The starting design was an 89-residue helical minibinder against Gar1, an H/ACA RNA-protein complex protein from the TACK group of archaea. All structures and binding effects described here were computed, not measured.

Target sequence: MGESLTLLGSTLHLSKSNMLIVRGTRKVPKIGDPVYDNKSRTIGIIYDIIGPVSSPYIVIKPSSDLTPHDLRRLKKVYVKSPLKDIRRKRR

Starting design: MEFESKEEGIKKAKDAIEVLKALEESLYSKAAKPIFEDAVDIFVALYNQFGMPIEELKKLIEKRMGSSSEWRRKKAEEIKEKVLKEIEQ

Predicted complex (target, then binder):
């Protein structure tokens, strides 16, 4: 409760050094943030962010428990964001 | 490294060059070496898997890197040199 998946970007390539390269979106993550697949499973962390803010590329260090085969099947990757509940009367 | 088609491989090569060019604005990125090596490996794979002629590889690198800065011109030469070296092995 309190978090939802936000699209981080689309995968471009898995490097020989086992880094997953992602074409970013408007969502700007922080280095070290966890990265998820579309089922909220952790797939790695943000290793580096390069390029201009308007068109960033994101380098992800994958979790050690994923194989290269698993990683090559990922098409989109996500980060978690707080849910917005401004208009709900919640206590 | 294997691609499902030559067209996919060429697209990945173009993408790799665009990622590499982004380093021009991100000095001292700790991902610089793996990004460079990734680009080289993709171009070598185009040669090995599809028999793409060396001169076509060079032209693609030159066209995609462009020559708008000295950094880009030097990086294009570095990629071409490394690709040729890897192919000769």

The binder laid its first two helices and their connecting loop across the target's strands. From helix 1, V19, A22 and L23 covered a hydrophobic patch formed by target I21, I50 and Y57, while D15 made a salt bridge with target R23. Loop residues S26, S29 and K30 hydrogen-bonded along the target stretch from Y47 to G51. From helix 2, A31 rested against target Y47 and V59, and D38 and I42 met target H13. Each candidate carried its substitutions on the running best, initially this design.

## Candidate 1: positions 18 and 23

Against the target, E18→Y with L23→F made for a far worse predicted binder. Binder E18 had only grazed target Y57, whereas L23 had sat against target I50. The candidate could not be placed reliably, so its new contacts were unknown. A rigid phenyl ring may have fitted poorly where leucine had been, but the tyrosine could also have been responsible.

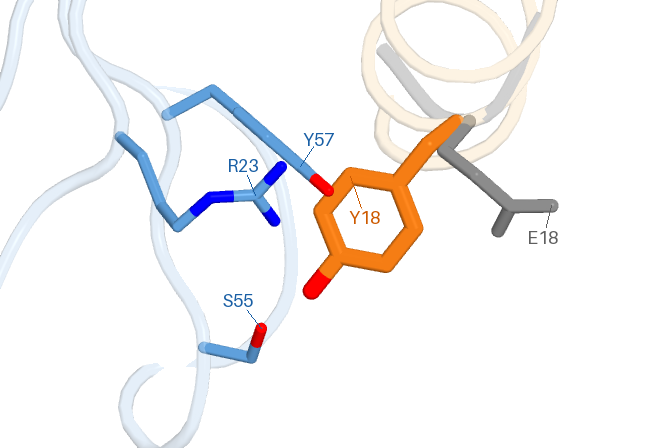
E18→Y, overlaid on the earlier design's pose near target R23, S55 and Y57, with the old side chain gray, the new one orange and target residues blue. These views use one predicted model apiece and draw its polar contacts as dashes; only those that persist from model to model count as bonds in the text.

## Candidate 2: positions 22, 23 and 30

The thing to know about A22→L, L23→I and K30→Q is that together they greatly weakened the predicted interaction. Binder A22 had nestled against target I50 and Y57, with L23 alongside, and K30 had hydrogen-bonded to target Y47 and D48. No dependable pose emerged. Leucine needs much more room than alanine, so it may have held helix 1 off the surface.

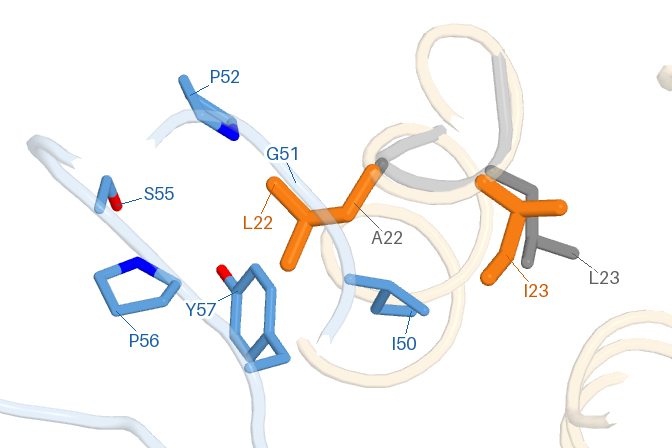
A22→L and L23→I, overlaid on the earlier design's pose near target I50, G51, P52 and Y57.

## Candidate 3: positions 19 and 30

For V19→S with K30→R, the computed verdict was destabilizing for binding. Binder V19 had covered target I21 and Y57, and K30 had lain along target Y47. The pose became uncertain. Arginine preserves lysine's charge and long stem, so I suspected the serine, which offers little to a hydrophobic patch, although the pairing left that unproven.

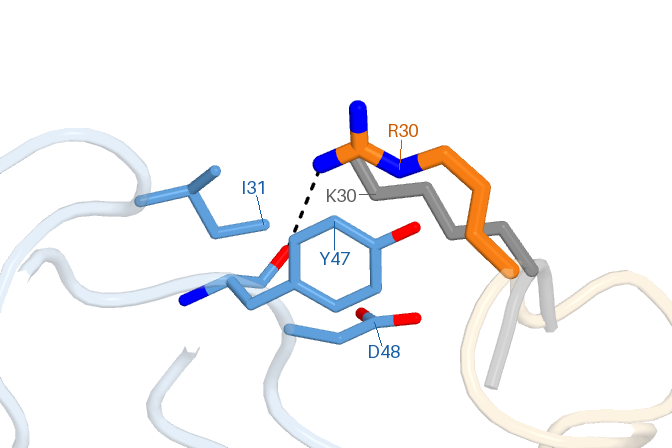
K30→R, with target I31, Y47 and D48.

## Candidate 4: positions 29 and 30

S29→L with K30→A made for a much poorer binder in the prediction. Binder S29 had hydrogen-bonded to target D48, and K30 had leaned on target Y47. There was no trustworthy pose to inspect, but leucine has no hydroxyl to offer a carboxylate, and alanine can cover little of an aromatic ring. Either loss could have loosened the loop.

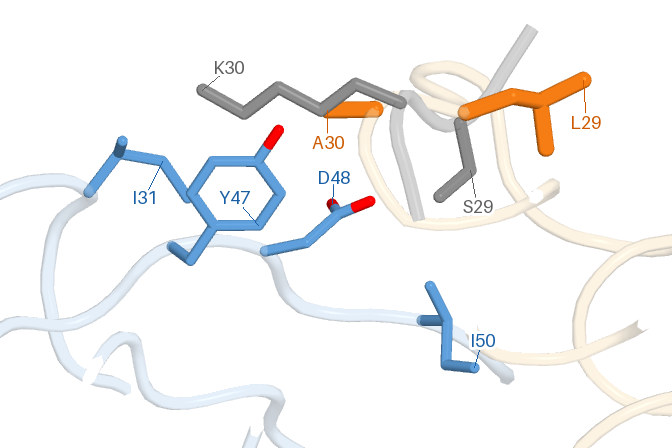
S29→L and K30→A, with target I31, Y47, D48 and I50.

## Candidate 5: positions 18 and 19

Together, E18→I and V19→M sharply weakened the modelled interaction and left the binding mode unresolved. Binder E18 had been peripheral, while V19 had sat directly on target I21 and Y57. Methionine is hydrophobic too, but longer and more flexible. With serine also in a losing candidate, this suggested that the site suited valine's compact shape, though neither replacement was tested alone.

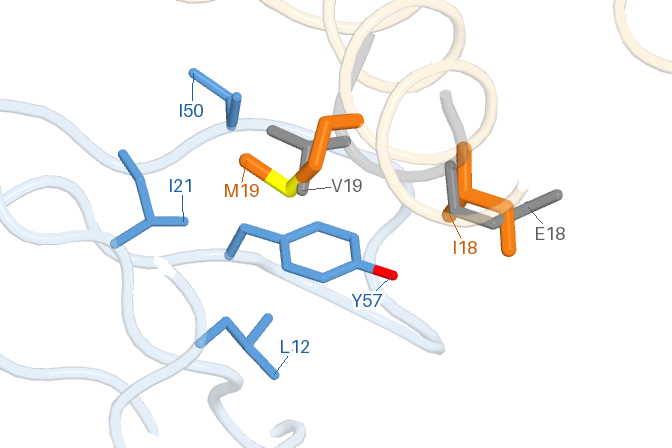
E18→I and V19→M, with target L12, I21, I50 and Y57.

## Candidate 6: positions 22 and 23

The predicted verdict on A22→I with L23→A was strongly destabilizing. Both original binder residues had touched target I50, and the pair effectively moved bulk from one position to its neighbor. No convincing pose resulted. Adjacent helical side chains point in different directions, so isoleucine may have crowded target Y57 without filling the space leucine vacated.

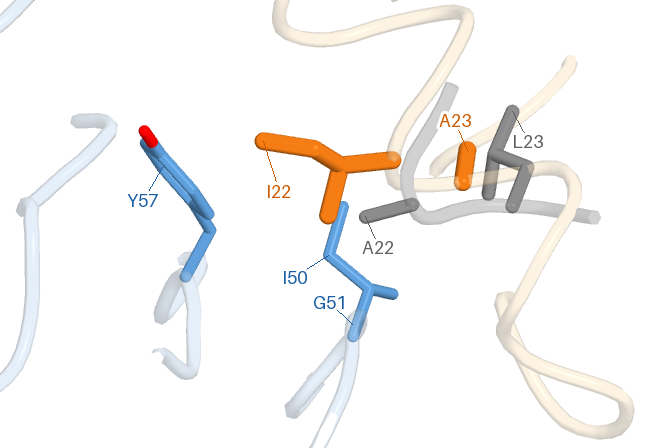
A22→I and L23→A, overlaid near target I50, G51 and Y57.

## Candidate 7: positions 25, 26 and 27

Against the target, E25→Y, S26→Q and L27→P made for a far better predicted binder. Binder E25 had scarcely reached target P52, but Y25 lay against both G51 and P52. Q26 kept serine's contact with target I50 and its hydrogen bond to the G51 backbone. P27, like the leucine before it, made no persistent target contact. Farther away, binder D38 gained a hydrogen bond to the backbone of target K16, and D41 a salt bridge with its side chain.

Aromatic rings pair well with proline and exposed glycine backbone, which made tyrosine an attractive explanation, though the new proline may also have stiffened the binder's loop. All three substitutions entered the running best.

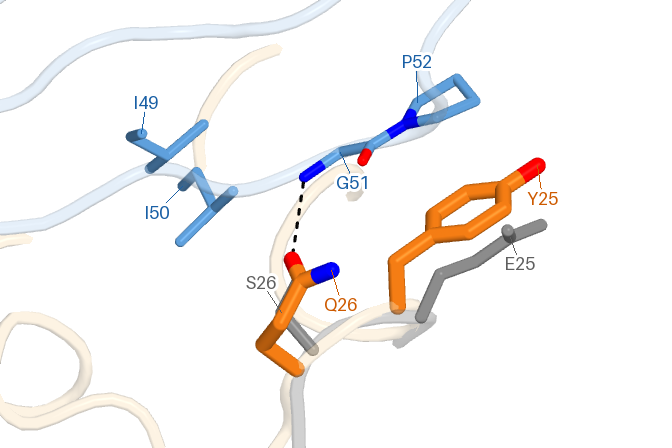
E25→Y and S26→Q, with target I49, I50, G51 and P52.

## Candidate 8: positions 38 and 60

The thing to know about D38→N with L60→I is that it strengthened the predicted interaction. Binder D38 had touched target H13 and S15 and bonded to the K16 backbone. N38 instead touched target L14 and bonded to the S15 backbone, while binder I35 gained contact with target I21. Position 60, in helix 3, stayed off the interface. A neutral amide can both donate and accept hydrogen bonds and is easier to bury than a carboxylate, which may have helped. Both substitutions were carried forward.

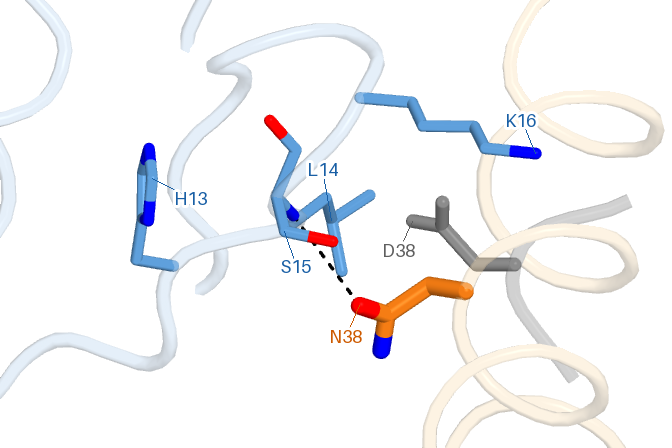
D38→N, with target H13, L14, S15 and K16.

## Candidate 9: positions 31 and 38

A31→G with N38→Q was computed to be heavily destabilizing for binding. Binder G31 gave up alanine's contact with target V59 and made a backbone hydrogen bond to target D48. Q38 touched target H13 and I21 in place of asparagine's contacts with L14 and S15. New hydrogen bonds appeared in the binder's loop, but A22 lost target I50 and G51, and Y25 also lost G51. A flexible glycine or a longer amide may have shifted the binder, trading away useful packing.

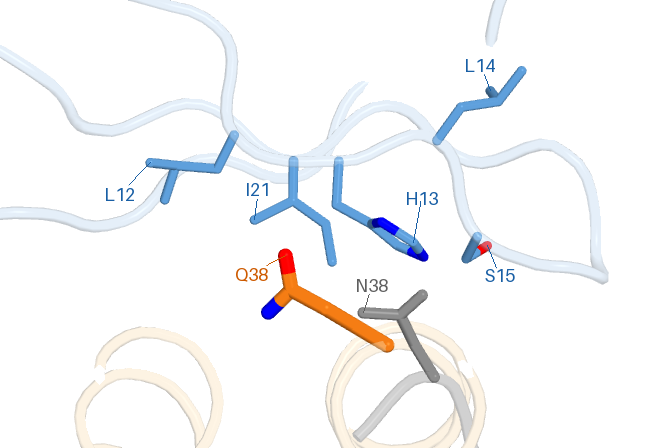
N38→Q, with target L12, H13, L14, S15 and I21.

## Candidate 10: positions 18, 23 and 26

E18→R, L23→V and Q26→L made for a far weaker predicted binder, with no reliable placement. Binder E18 had been marginal, but L23 and Q26 had both touched target I50, and Q26 had bonded to the G51 backbone. Valine shortens the reach toward I50, and a leucine side chain cannot hydrogen-bond. Arginine might also have been repelled by target R23; these effects could not be separated.

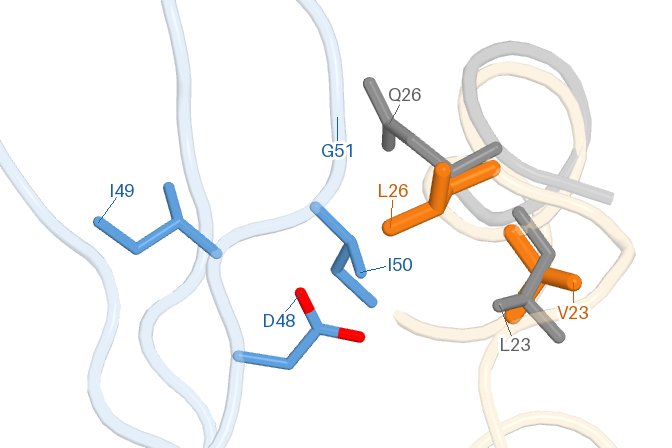
L23→V and Q26→L, with target D48, I49, I50 and G51.

## Candidate 11: positions 22 and 35

A22→E with I35→V severely weakened the modelled interaction, again leaving the pose in doubt. Binder A22 had been close enough to target I50 and Y57 for its backbone to bond with that of G51, and I35 had touched target I21. Glutamate would put bulk and charge into that snug hydrophobic site. Like the leucine and isoleucine candidates, this one was consistent with position 22 needing to stay small.

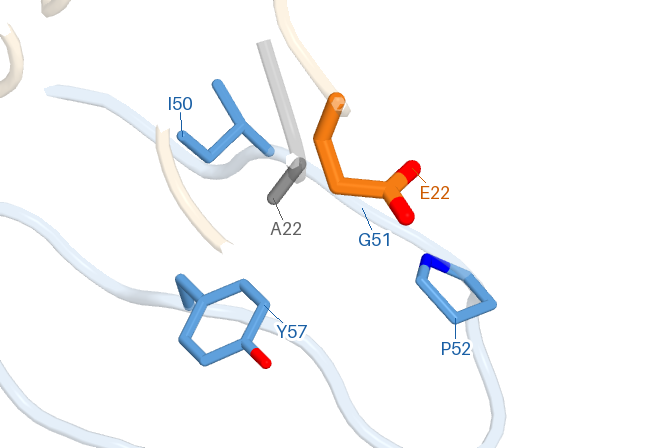
A22→E, with target I50, G51, P52 and Y57.

## Candidate 12: positions 29 and 41

The verdict for S29→T with D41→Q was a large predicted loss of binding. Binder T29 kept the hydrogen bond to target D48 and added contact with I50, but binder L23 lost its own hold on I50. Q41 exchanged the salt bridge with target K16 for a hydrogen bond to S15. The extra methyl may have displaced leucine, and removing the charge pair was another plausible cost.

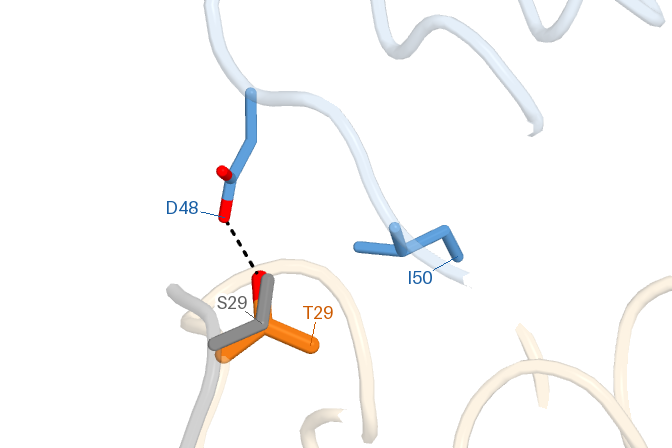
S29→T, with target D48 and I50.

## Candidate 13: positions 31 and 34

Against the target, A31→S with P34→L made for a better predicted binder. Binder A31 had touched target V59, whereas S31 hydrogen-bonded to target D48 through both backbone and side chain. P34 had touched target S17, while L34 reached the hydrophobic group of M19, I21 and V59. Each new side chain therefore seemed well matched to its surroundings.

Binder K12 also gained hydrogen bonds with target L12 and H13. In exchange, binder A22 lost its backbone bond to target G51, I35 left I21, N38 left L14, and K11 came near the like-charged target R23. Both substitutions joined the running best.

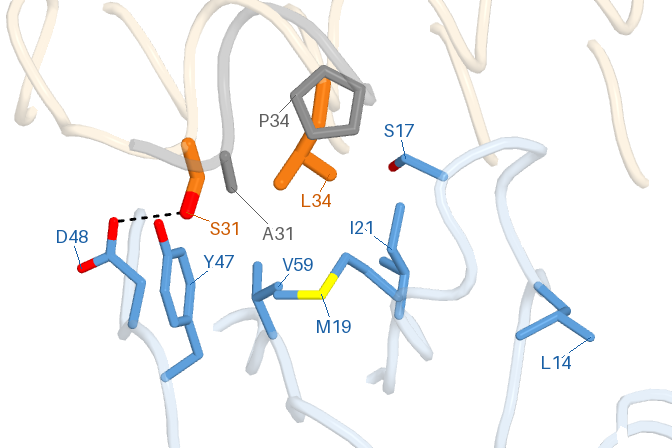
A31→S and P34→L, with target S17, M19, I21, D48 and V59 among the surrounding residues.

## Candidate 14: positions 16 and 38

The thing to know about A16→E with N38→D is that it weakened the predicted interaction. Binder E16, much like alanine, only brushed the target, near H13 and I21. D38 hydrogen-bonded to target H13 and still touched S15, but lost asparagine's contact with I21. Binder K12 lost its backbone bond to target H13, and I35 lost target I50. Charges beside a hydrophobic patch may have been costly, in keeping with the earlier gain when asparagine came in.

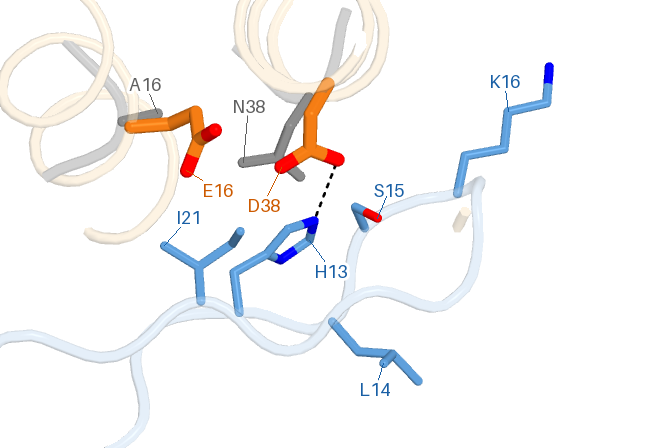
A16→E and N38→D, with target H13, L14, S15, K16 and I21.

## Candidate 15: positions 34 and 38

L34→F with N38→H came out strongly destabilizing for predicted binding. Binder F34 kept leucine's partners and added target Y47. H38 hydrogen-bonded to target H13 but lost S15 and I21, while binder K12 came away from H13. The rings may have been too bulky for a close fit, although the contacts alone did not explain so large a drop.

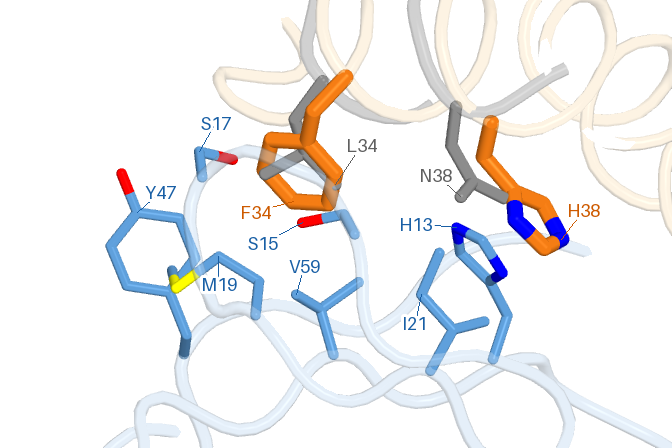
L34→F and N38→H, with target H13, S15, M19, I21, Y47 and V59 among the surrounding residues.

## Candidate 16: positions 30 and 84

K30→P with L84→I made for an essentially unchanged predicted binder, and the running best stood. Binder P30 still lay against target Y47 and D48 but lacked lysine's hydrogen bond to the Y47 backbone. Position 84, in helix 4, remained off the interface, and binder D41 lost some contact with target K16. Position 30 apparently did not require a positive charge, so the earlier losses involving it may have reflected shape or the accompanying substitutions.

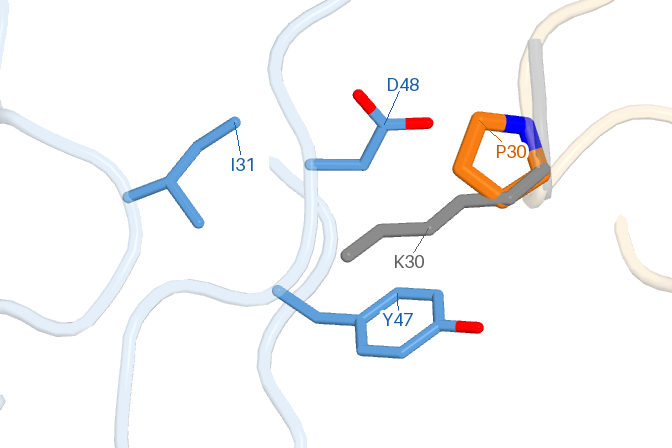
K30→P, with target I31, Y47 and D48.

## What the target wants

The best design was candidate 13, carrying E25→Y, S26→Q, L27→P, A31→S, P34→L, D38→N and L60→I. Its predicted binding was far better than that of the starting design, and its interface was modelled with confidence.

Final design: MEFESKEEGIKKAKDAIEVLKALEYQPYSKSAKLIFENAVDIFVALYNQFGMPIEELKKIIEKRMGSSSEWRRKKAEEIKEKVLKEIEQ

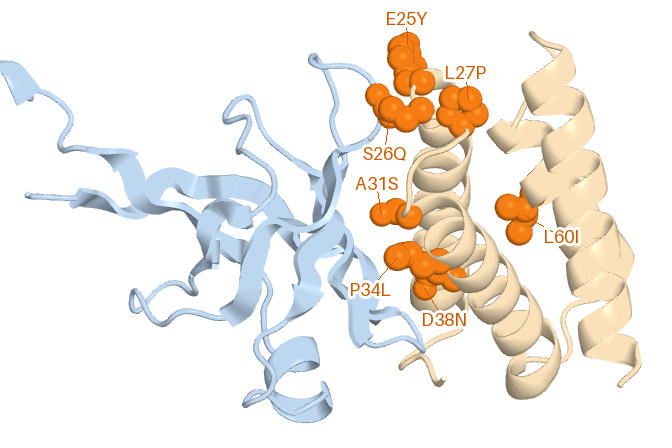
The whole final complex, with the target pale blue, the binder pale orange and side chains that differ from the start as orange spheres.

Because substitutions always came in groups, the preferences at individual positions remained inferences. The predictions favored a closely fitted hydrophobic center: compact V19, small A22 and L23 over target I21, I50 and Y57, with L34 reaching target M19, I21 and V59. At the edge, they favored aromatic Y25 against target G51 and P52.

Around that center, they favored well-placed polar groups on the binder: Q26 at the target G51 backbone, small hydroxyls at 29 and 31 for target D48, and a short neutral amide at 38 beside target H13 and S15. Acidic D15 and D41 paired with target R23 and K16. Binder position 30 accepted lysine or proline against target Y47.

The predictions argued against enlarging or charging binder position 22, reshaping 19 or 23, adding bulk at 29 or 38, and giving up the salt bridge at 41. Extra contacts were no guarantee of improvement, particularly when existing packing was lost to make them.